# Fitting a nanobody to a peptidoglycan binding-like domain

How do you cover a greasy patch of protein surface while accommodating the charges around its edge? That is the problem posed by our target, a peptidoglycan binding-like domain-containing protein from Cyanophyceae. Its helices present methionine, valine and aromatic rings beside acidic and basic side chains, which need either water or a polar partner.

Here is the target sequence: MSKYFVPLKEGSTGDAVIMIQENLKYLGFYFGSINGVFCQNTKAAVIKFQKHNTIPADGVVGIATRAALVRYFWN

And here is the starting nanobody: QVQLQESGGGLVQPGGSLRLSCAASGFTSRLSIMSWVRQAPGEGREWVSSIYVIDGSTYYADSVKGRFTIARDNVKNTLYLLMDSLKSDDTAVYYCARLDFSRGRVRKSWGQGTQVTVSS

Structure prediction before any mutation:
């Protein structure tokens, strides 16, 4: 029970943000640069994805959003 | 090319445990998702569990939460699925799969599968 997930949100940076941008771009929700900077464009893409998947559309990539992304690749 | 080789399947009684392994060879990227996907006879494929290589975060289908554990050995580049409290509904061919992302594109790689049979 010790795996900790740090939510990604506007202002987040790094390789985890790159991965989210890659995921969202592949799925057709993100069209900006894959640069590892969670900016307004990334937030808008997250919100769009969340709305399509009936997740509270807060623009924050938490556990529910990440789980939905993973399921989306295999369904 | 990424090659994936599963092992560790077999026949087990209900309530039993198994550990599946998936040896990965070829190019390794931090922008990848490694997964277990299973297919029961006459059924579509069902996602079981995934791990994000970049940060080690893990995700599970509701049907296996609390019973299965996905883990990755970074040194050996090996993916594991530890399966506890097995039920007959877990009977399936289990595939190791890998998604590698680059510039908005994905490469999917699949293993050949390993049979898990849960029968009394």
């Amino acid at each position: 029970m010790s795996k900790y997930f740090v939510p990604l949100k506007e202002g987040s940076t790094g390789d985890a943000v790159i991965m989210i941008q890659e995921n969202l771009k592949y799925l057709g929700f993100y069209f900006g640069s894959i640069n590892g900077v969670f900016c307004q464009n990334t937030k808008a893409a997250v919100i769009k994805f969340q709305k399509h998947n009936t997740i509270p559309a807060d623009g924050v990539v938490g556990i529910a959003t990440r789980a939905a992304l993973v399921r989306y690749f295999w369904n | 090319q990424v090659q994936l080789q599963e092992s560790g399947g077999g026949l087990v009684q209900p309530g039993g445990s198994l550990r599946l392994s998936c040896a990965a060879s070829g190019f390794t990227s931090r922008l990848s998702i490694m997964s277990w996907v299973r297919q029961a006879p006459g059924e579509g494929r069902e996602w079981v569990s995934s791990i994000y290589v970049i940060d080690g975060s893990t995700y599970y289908a509701d049907s296996v939460k609390g019973r299965f554990t996905i883990a990755r050995d970074n040194v050996k580049n090996t993916l594991y699925l530890l399966m506890d409290s097995l039920k007959s509904d877990d009977t399936a061919v289990y595939y190791c799969a890998r998604l590698d992302f680059s510039r908005g594109r994905v490469r999917k790689s699949w293993g050949q599968g390993t049979q898990v049979t849960v029968s009394s």

Every structure here is a prediction, and every outcome comes from scoring a modelled interface rather than from measurement. Numbering runs sequentially along each chain, without an antibody scheme.

At the start, the binder's framework and CDR3 surround target Trp74, while all three CDRs meet target Met19. Binder Arg30 forms a salt bridge with target Asp15, as does binder Asp55 with target Arg66. Every swap is in the binder, and each variant is built on and compared with the template, our best design so far.

1. We begin with Ser102 to His and Gly104 to Thr, and the result is a predicted loss. In CDR3, position 102 only grazes target Glu22 either way. Thr104 rests against target Lys25 but gives up glycine's backbone hydrogen bond to Glu22, and binder Phe101 leaves target Tyr26. A branched residue may distort this loop.

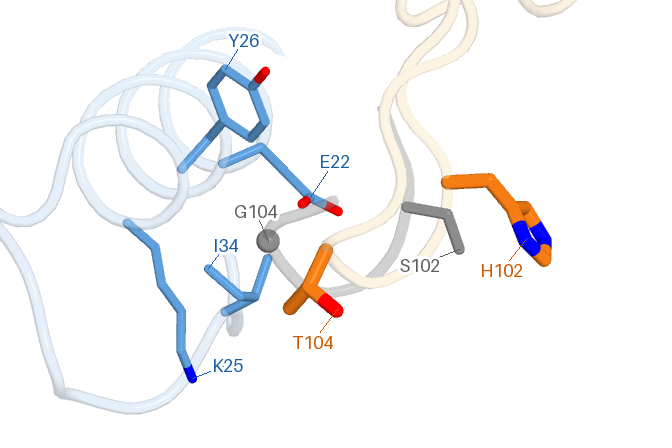
Gly104 to Thr and Ser102 to His near target Glu22 and Lys25, with old side chains gray, new ones orange and target residues blue. Throughout, dashed lines are the polar contacts of just the one model drawn; the text goes by what most predictions agree on, which may be fewer bonds.

2. Leu31 to Lys, Ile54 to Glu and Ala97 to Val leave predicted binding about the same. Lys31 trades packing on target Ile18 for a salt bridge with Glu22, while Glu54 brings a like charge close to target Asp15. Val97 still meets target Trp74. Attraction and repulsion may be cancelling, and the template stays.

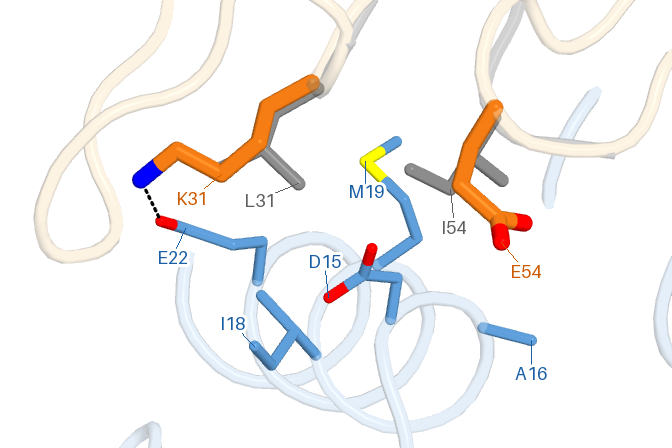
Ile54 to Glu and Leu31 to Lys, with target Asp15, Met19 and Glu22.

3. Tyr52 to His with Leu99 to His is predicted to impair binding. In CDR2, the tyrosine lies across target Met19, Arg66 and Val70 and hydrogen bonds to Asn23; histidine keeps only Met19. His99 still touches target Phe73 and Trp74, though its polar ring may suit them less than leucine does.

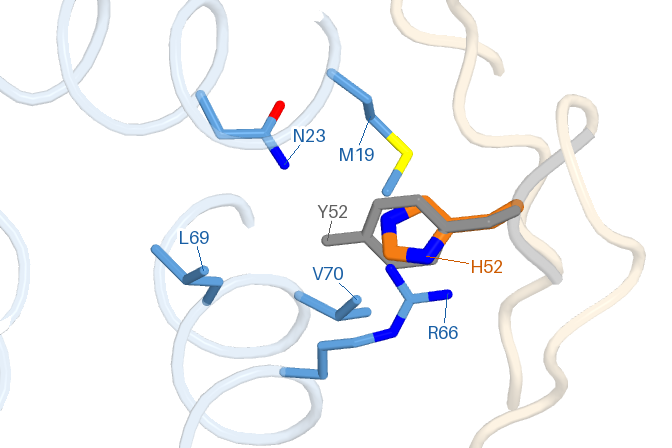
Tyr52 to His, with target Met19, Asn23, Arg66 and Val70.

4. The variant with Tyr52 to Gln and Ala97 to Thr scores below the template. Gln52 reaches only target Val70, while Thr97 stays against target Trp74. A flexible amide is probably a poor substitute for a broad ring, although the second swap could contribute.

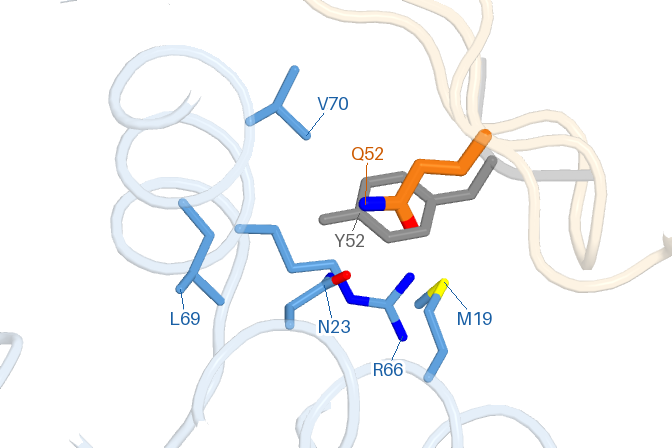
Tyr52 to Gln, with target Met19, Asn23 and Val70.

5. With Arg30 to Phe, Ile33 to Leu and Gly104 to Val, the nanobody is predicted to bind worse. In CDR1, Phe30 replaces the salt bridge to target Asp15 with simple packing, and position 33 shifts from target Met19 to Val70 while keeping Phe73. In CDR3, both Arg103 and position 104 lose their backbone hydrogen bonds to target Glu22, again suggesting that branching disturbs the loop.

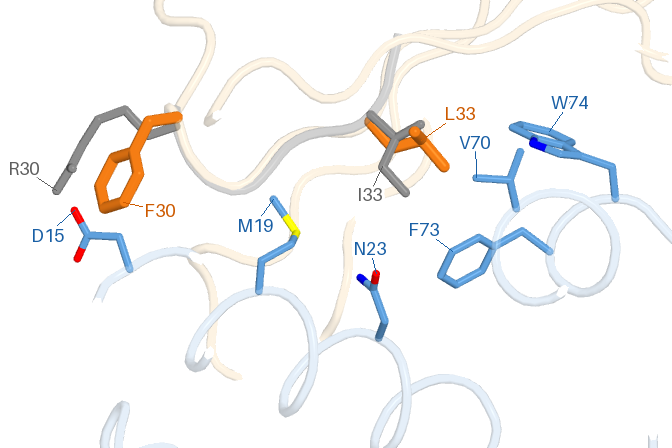
Ile33 to Leu and Arg30 to Phe, with target Asp15, Met19, Val70 and Phe73.

6. Arg30 to Leu, Leu31 to Ser and Ser57 to Asn together give a predicted loss. The salt bridge to target Asp15 goes, and Asn57 exchanges a hydrogen bond to target Arg66 for contact with Phe5. Small, polar Ser31 no longer covers target Ile18 and Met19, a plausible cost that we cannot separate from the others.

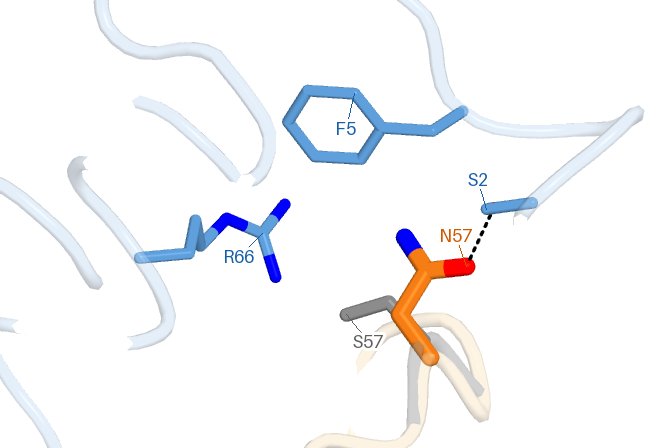
Ser57 to Asn, with target Phe5 and Arg66.

7. Next come Ser32 to Leu, Leu99 to Pro and Arg103 to Glu, which score far below the template. Position 32 hardly engages the target either way. Pro99 still meets target Phe73 and Trp74, but Glu103 loses the backbone bond to target Glu22, and binder Phe101 leaves target Met19 and Tyr26. Proline's rigidity, or repulsion between the glutamates, may displace CDR3.

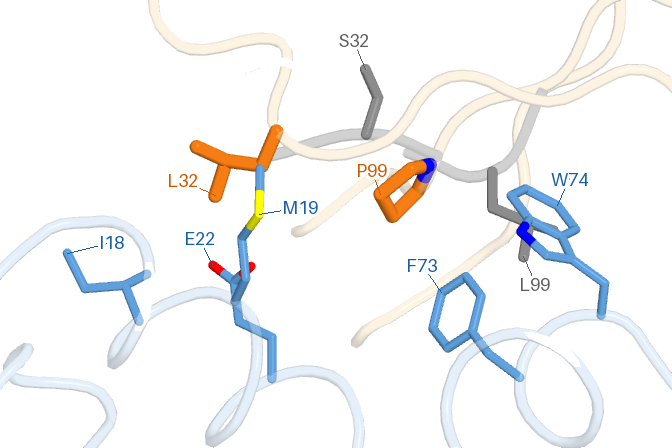
Leu99 to Pro and Ser32 to Leu, with target Met19, Phe73 and Trp74.

8. Pairing Ser32 to Trp with Ser50 to Met is predicted to be harmful. The added bulk finds no new partners: Trp32 only brushes target Met19, and Met50 sits on target Val70 as serine did. Binder Ile54 gains target Ala16 and binder Phe101 loses target Tyr26, but these contacts offer no clear explanation.

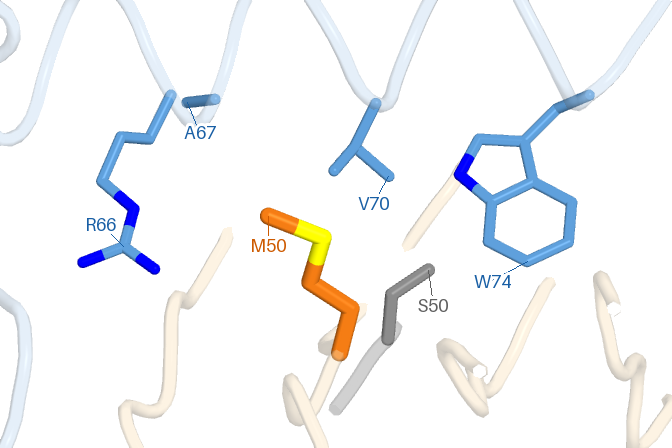
Ser50 to Met, with target Val70 and Trp74.

9. Leu31 to Tyr with Val106 to Leu is predicted to improve binding. Tyr31 keeps CDR1 on target Ile18 and Met19, and adds packing and a hydrogen bond to Asp15. A ring tipped with a hydroxyl seems well suited to this border between greasy and acidic surface. Leu106 keeps the contact with target Tyr26 and may also contribute. Both swaps enter the template.

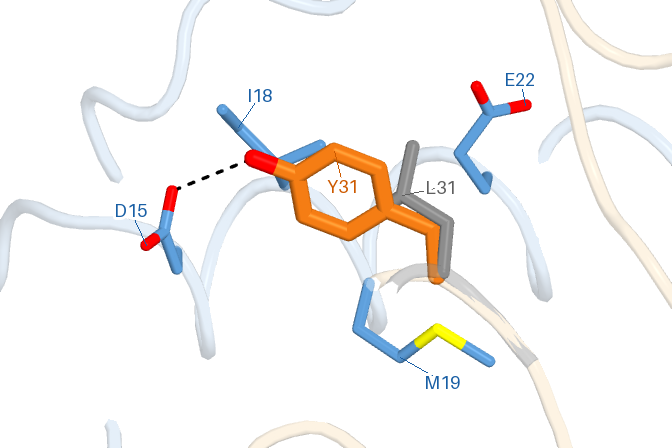
Leu31 to Tyr, with target Asp15, Ile18 and Met19.

10. Arg30 to Leu, Thr58 to His and Arg103 to Gly are predicted to be harmless, with no real gain. Leu30 drops the salt bridge to target Asp15, and His58 skims target Met1 and Ser2. Gly103 keeps the bond to target Glu22, which runs through the backbone. Neither arginine side chain looks essential, but the template is unchanged.

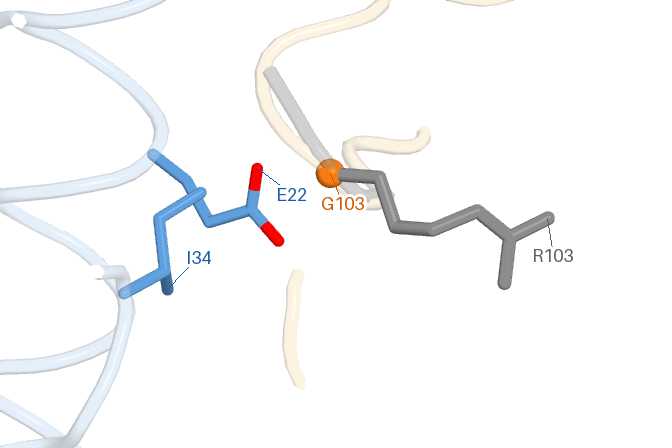
Arg103 to Gly, with target Glu22 and Ile34.

11. The combination of Ser29 to Asn and Thr58 to His scores about level with the template. Neither position holds a lasting contact with the target before or after, which may explain why. Binder Ser35 loses its hydrogen bond to target Trp74 without evident cost. We keep the existing template.

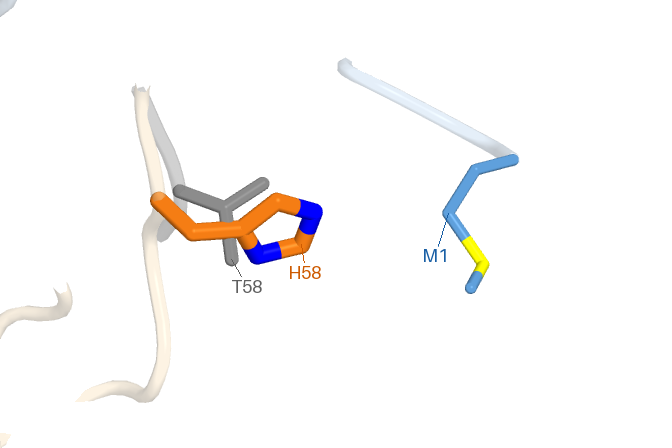
Thr58 to His, with target Met1.

12. Arg30 to Leu, Tyr52 to Phe and Thr58 to His bring a predicted gain. Phe52 gives up the hydrogen bond to target Asn23, keeps Met19 and Val70, and meets Arg66, which the template's tyrosine does not. His58 now rests on target Ser2, and Leu30 again forgoes the salt bridge. Those two swaps appeared in variant 10 without benefit, so phenylalanine is a likely contributor, though it is not isolated. All three are carried forward.

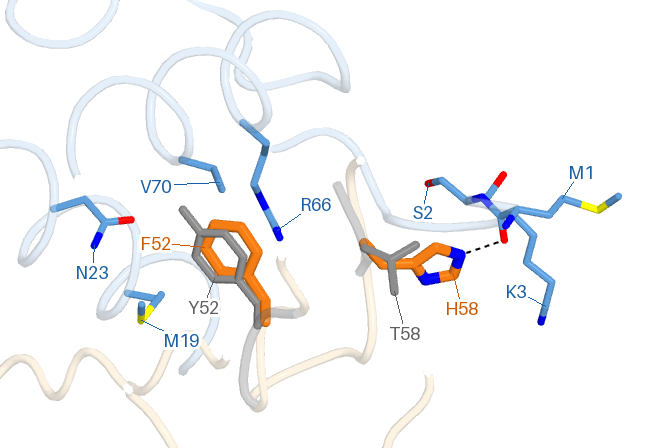
Tyr52 to Phe and Thr58 to His, with target Ser2, Met19, Arg66 and Val70.

13. For Leu30 to Asn with Phe101 to Met, the predicted loss is large. Position 30 remains at the fringe of target Asp15. Met101 retains target Glu22, Tyr26 and Phe73 and adds Asn23, but both it and binder Ile33 lose target Met19. A flat ring probably fills this space between helices better than a thin chain.

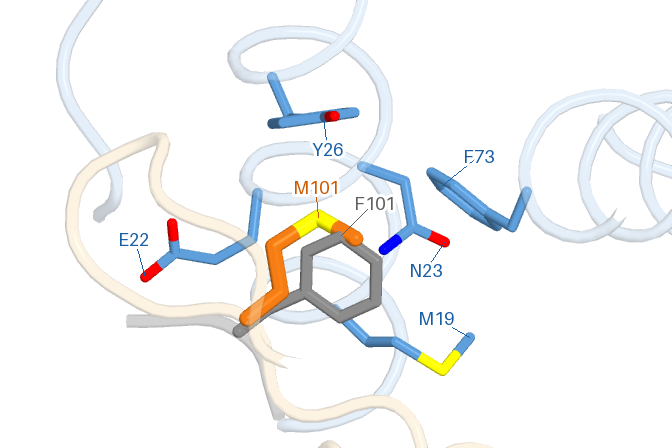
Phe101 to Met, with target Met19, Glu22, Tyr26 and Phe73.

14. With Phe52 to Ile and Tyr59 to Val, the nanobody is predicted to bind far worse. Ile52 holds target Arg66 and Val70 but misses Met19, while Val59 exchanges target Ile63 for Val70. Binder Ile33 also loses target Phe73, and binder Phe101 loses target Glu22. Being hydrophobic may not be enough at position 52, although two rings disappear at once here.

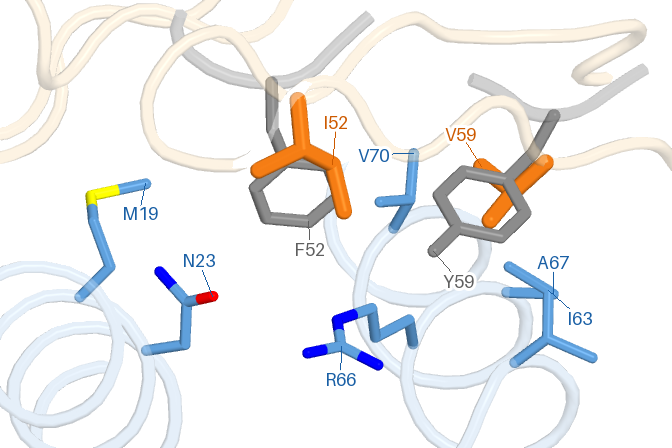
Tyr59 to Val and Phe52 to Ile, with target Met19, Ile63, Arg66 and Val70.

15. Gly104 to Ile and Lys108 to Ile are predicted to impair binding severely. Like threonine earlier, Ile104 touches target Lys25 and loses the backbone bond to Glu22. Ile108 scarcely reaches target Trp74, where lysine's long chain had rested, and binder Ile33 and Phe101 both leave target Met19. Either swap could be unsettling CDR3.

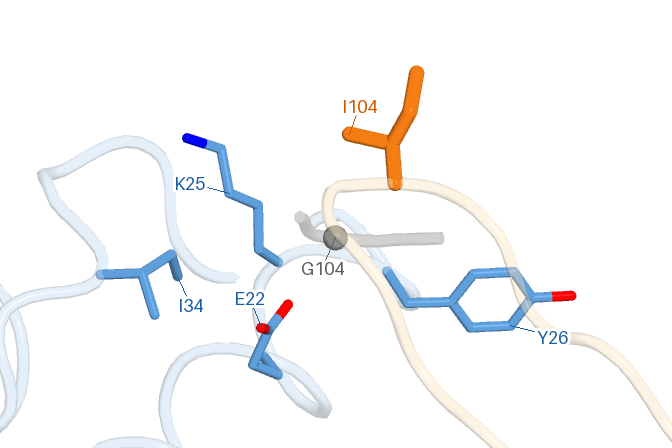
Gly104 to Ile, with target Glu22 and Lys25.

16. The variant with Ser57 to Ala and Tyr59 to Gln scores above the template. Ala57 replaces a hydrogen bond to target Arg66 with packing against Arg66 and Phe5. Gln59 keeps target Ala67 but lets go of Ile63 and Arg66. Meanwhile binder Ile54 gains target Ala16 and Met19, so this particular pair may let CDR2 settle more closely. This becomes the template.

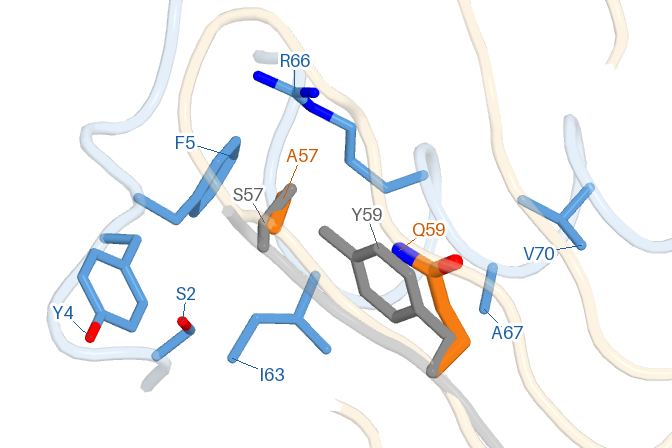
Tyr59 to Gln and Ser57 to Ala, with target Phe5, Arg66 and Ala67.

17. Phe52 to Tyr, Gln59 to Tyr and Ser102 to Gly give a predicted loss. Tyr52 recovers the hydrogen bond to target Asn23, Tyr59 adds target Arg66 and Val70, and position 102 stays peripheral. Yet binder Ile54 loses target Ala16, and binder Ala57 loses target Arg66. The tyrosines may make their contacts at their neighbours' expense, or glycine may loosen CDR3.

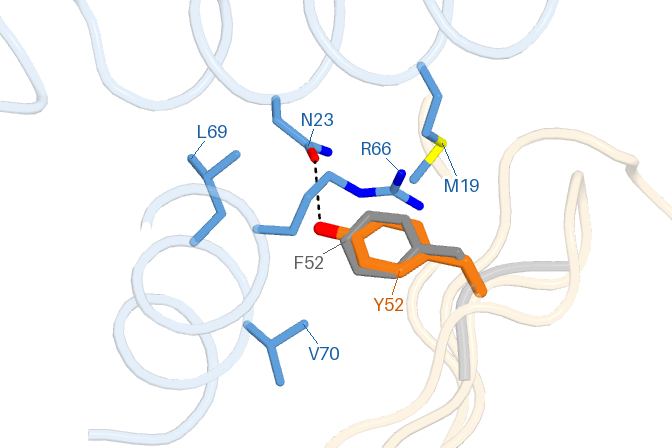
Phe52 to Tyr, with target Met19, Asn23, Arg66 and Val70.

The best design overall is variant 16, which has a confidently modelled interface and is predicted to bind far better than the start. It carries Arg30 to Leu, Leu31 to Tyr, Tyr52 to Phe, Ser57 to Ala, Thr58 to His, Tyr59 to Gln and Val106 to Leu.

Here is its sequence: QVQLQESGGGLVQPGGSLRLSCAASGFTSLYSIMSWVRQAPGEGREWVSSIFVIDGAHQYADSVKGRFTIARDNVKNTLYLLMDSLKSDDTAVYYCARLDFSRGRLRKSWGQGTQVTVSS

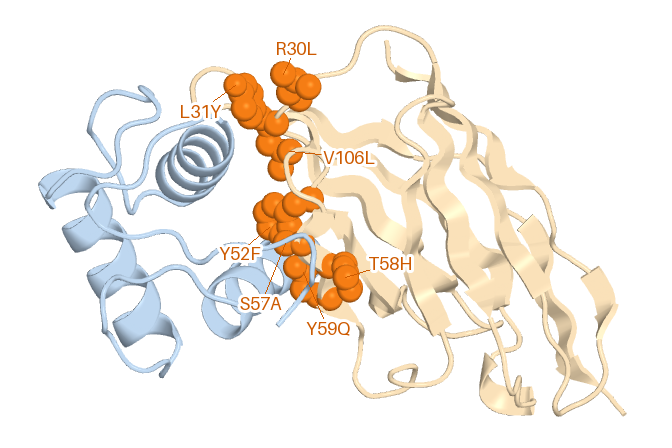
The whole final complex, with the target pale blue, the binder pale orange and side chains that differ from the start as orange spheres.

So what does this target want? Remembering that the swaps always came in groups, we can say that the predictions favor aromatic rings around target Met19: tyrosine at binder position 31, which also reaches target Asp15, and phenylalanine at binder positions 52 and 101. The favored design keeps target Trp74 enclosed by binder residues including Val37, Trp47, Leu99, Lys108 and Trp110, and sets binder Leu106 against target Tyr26. Its CDR2 retains the salt bridge from Asp55 to target Arg66, alongside a small Ala57 and a polar Gln59. In CDR3, Gly104 preserves backbone bonding to target Glu22.

The predictions argue against branched residues at binder position 104, smaller or nonaromatic replacements for the two phenylalanines and, less clearly, histidine or proline at 99. Across this site, they appear to favor close packing and an undisturbed CDR3 over keeping every side-chain hydrogen bond or salt bridge.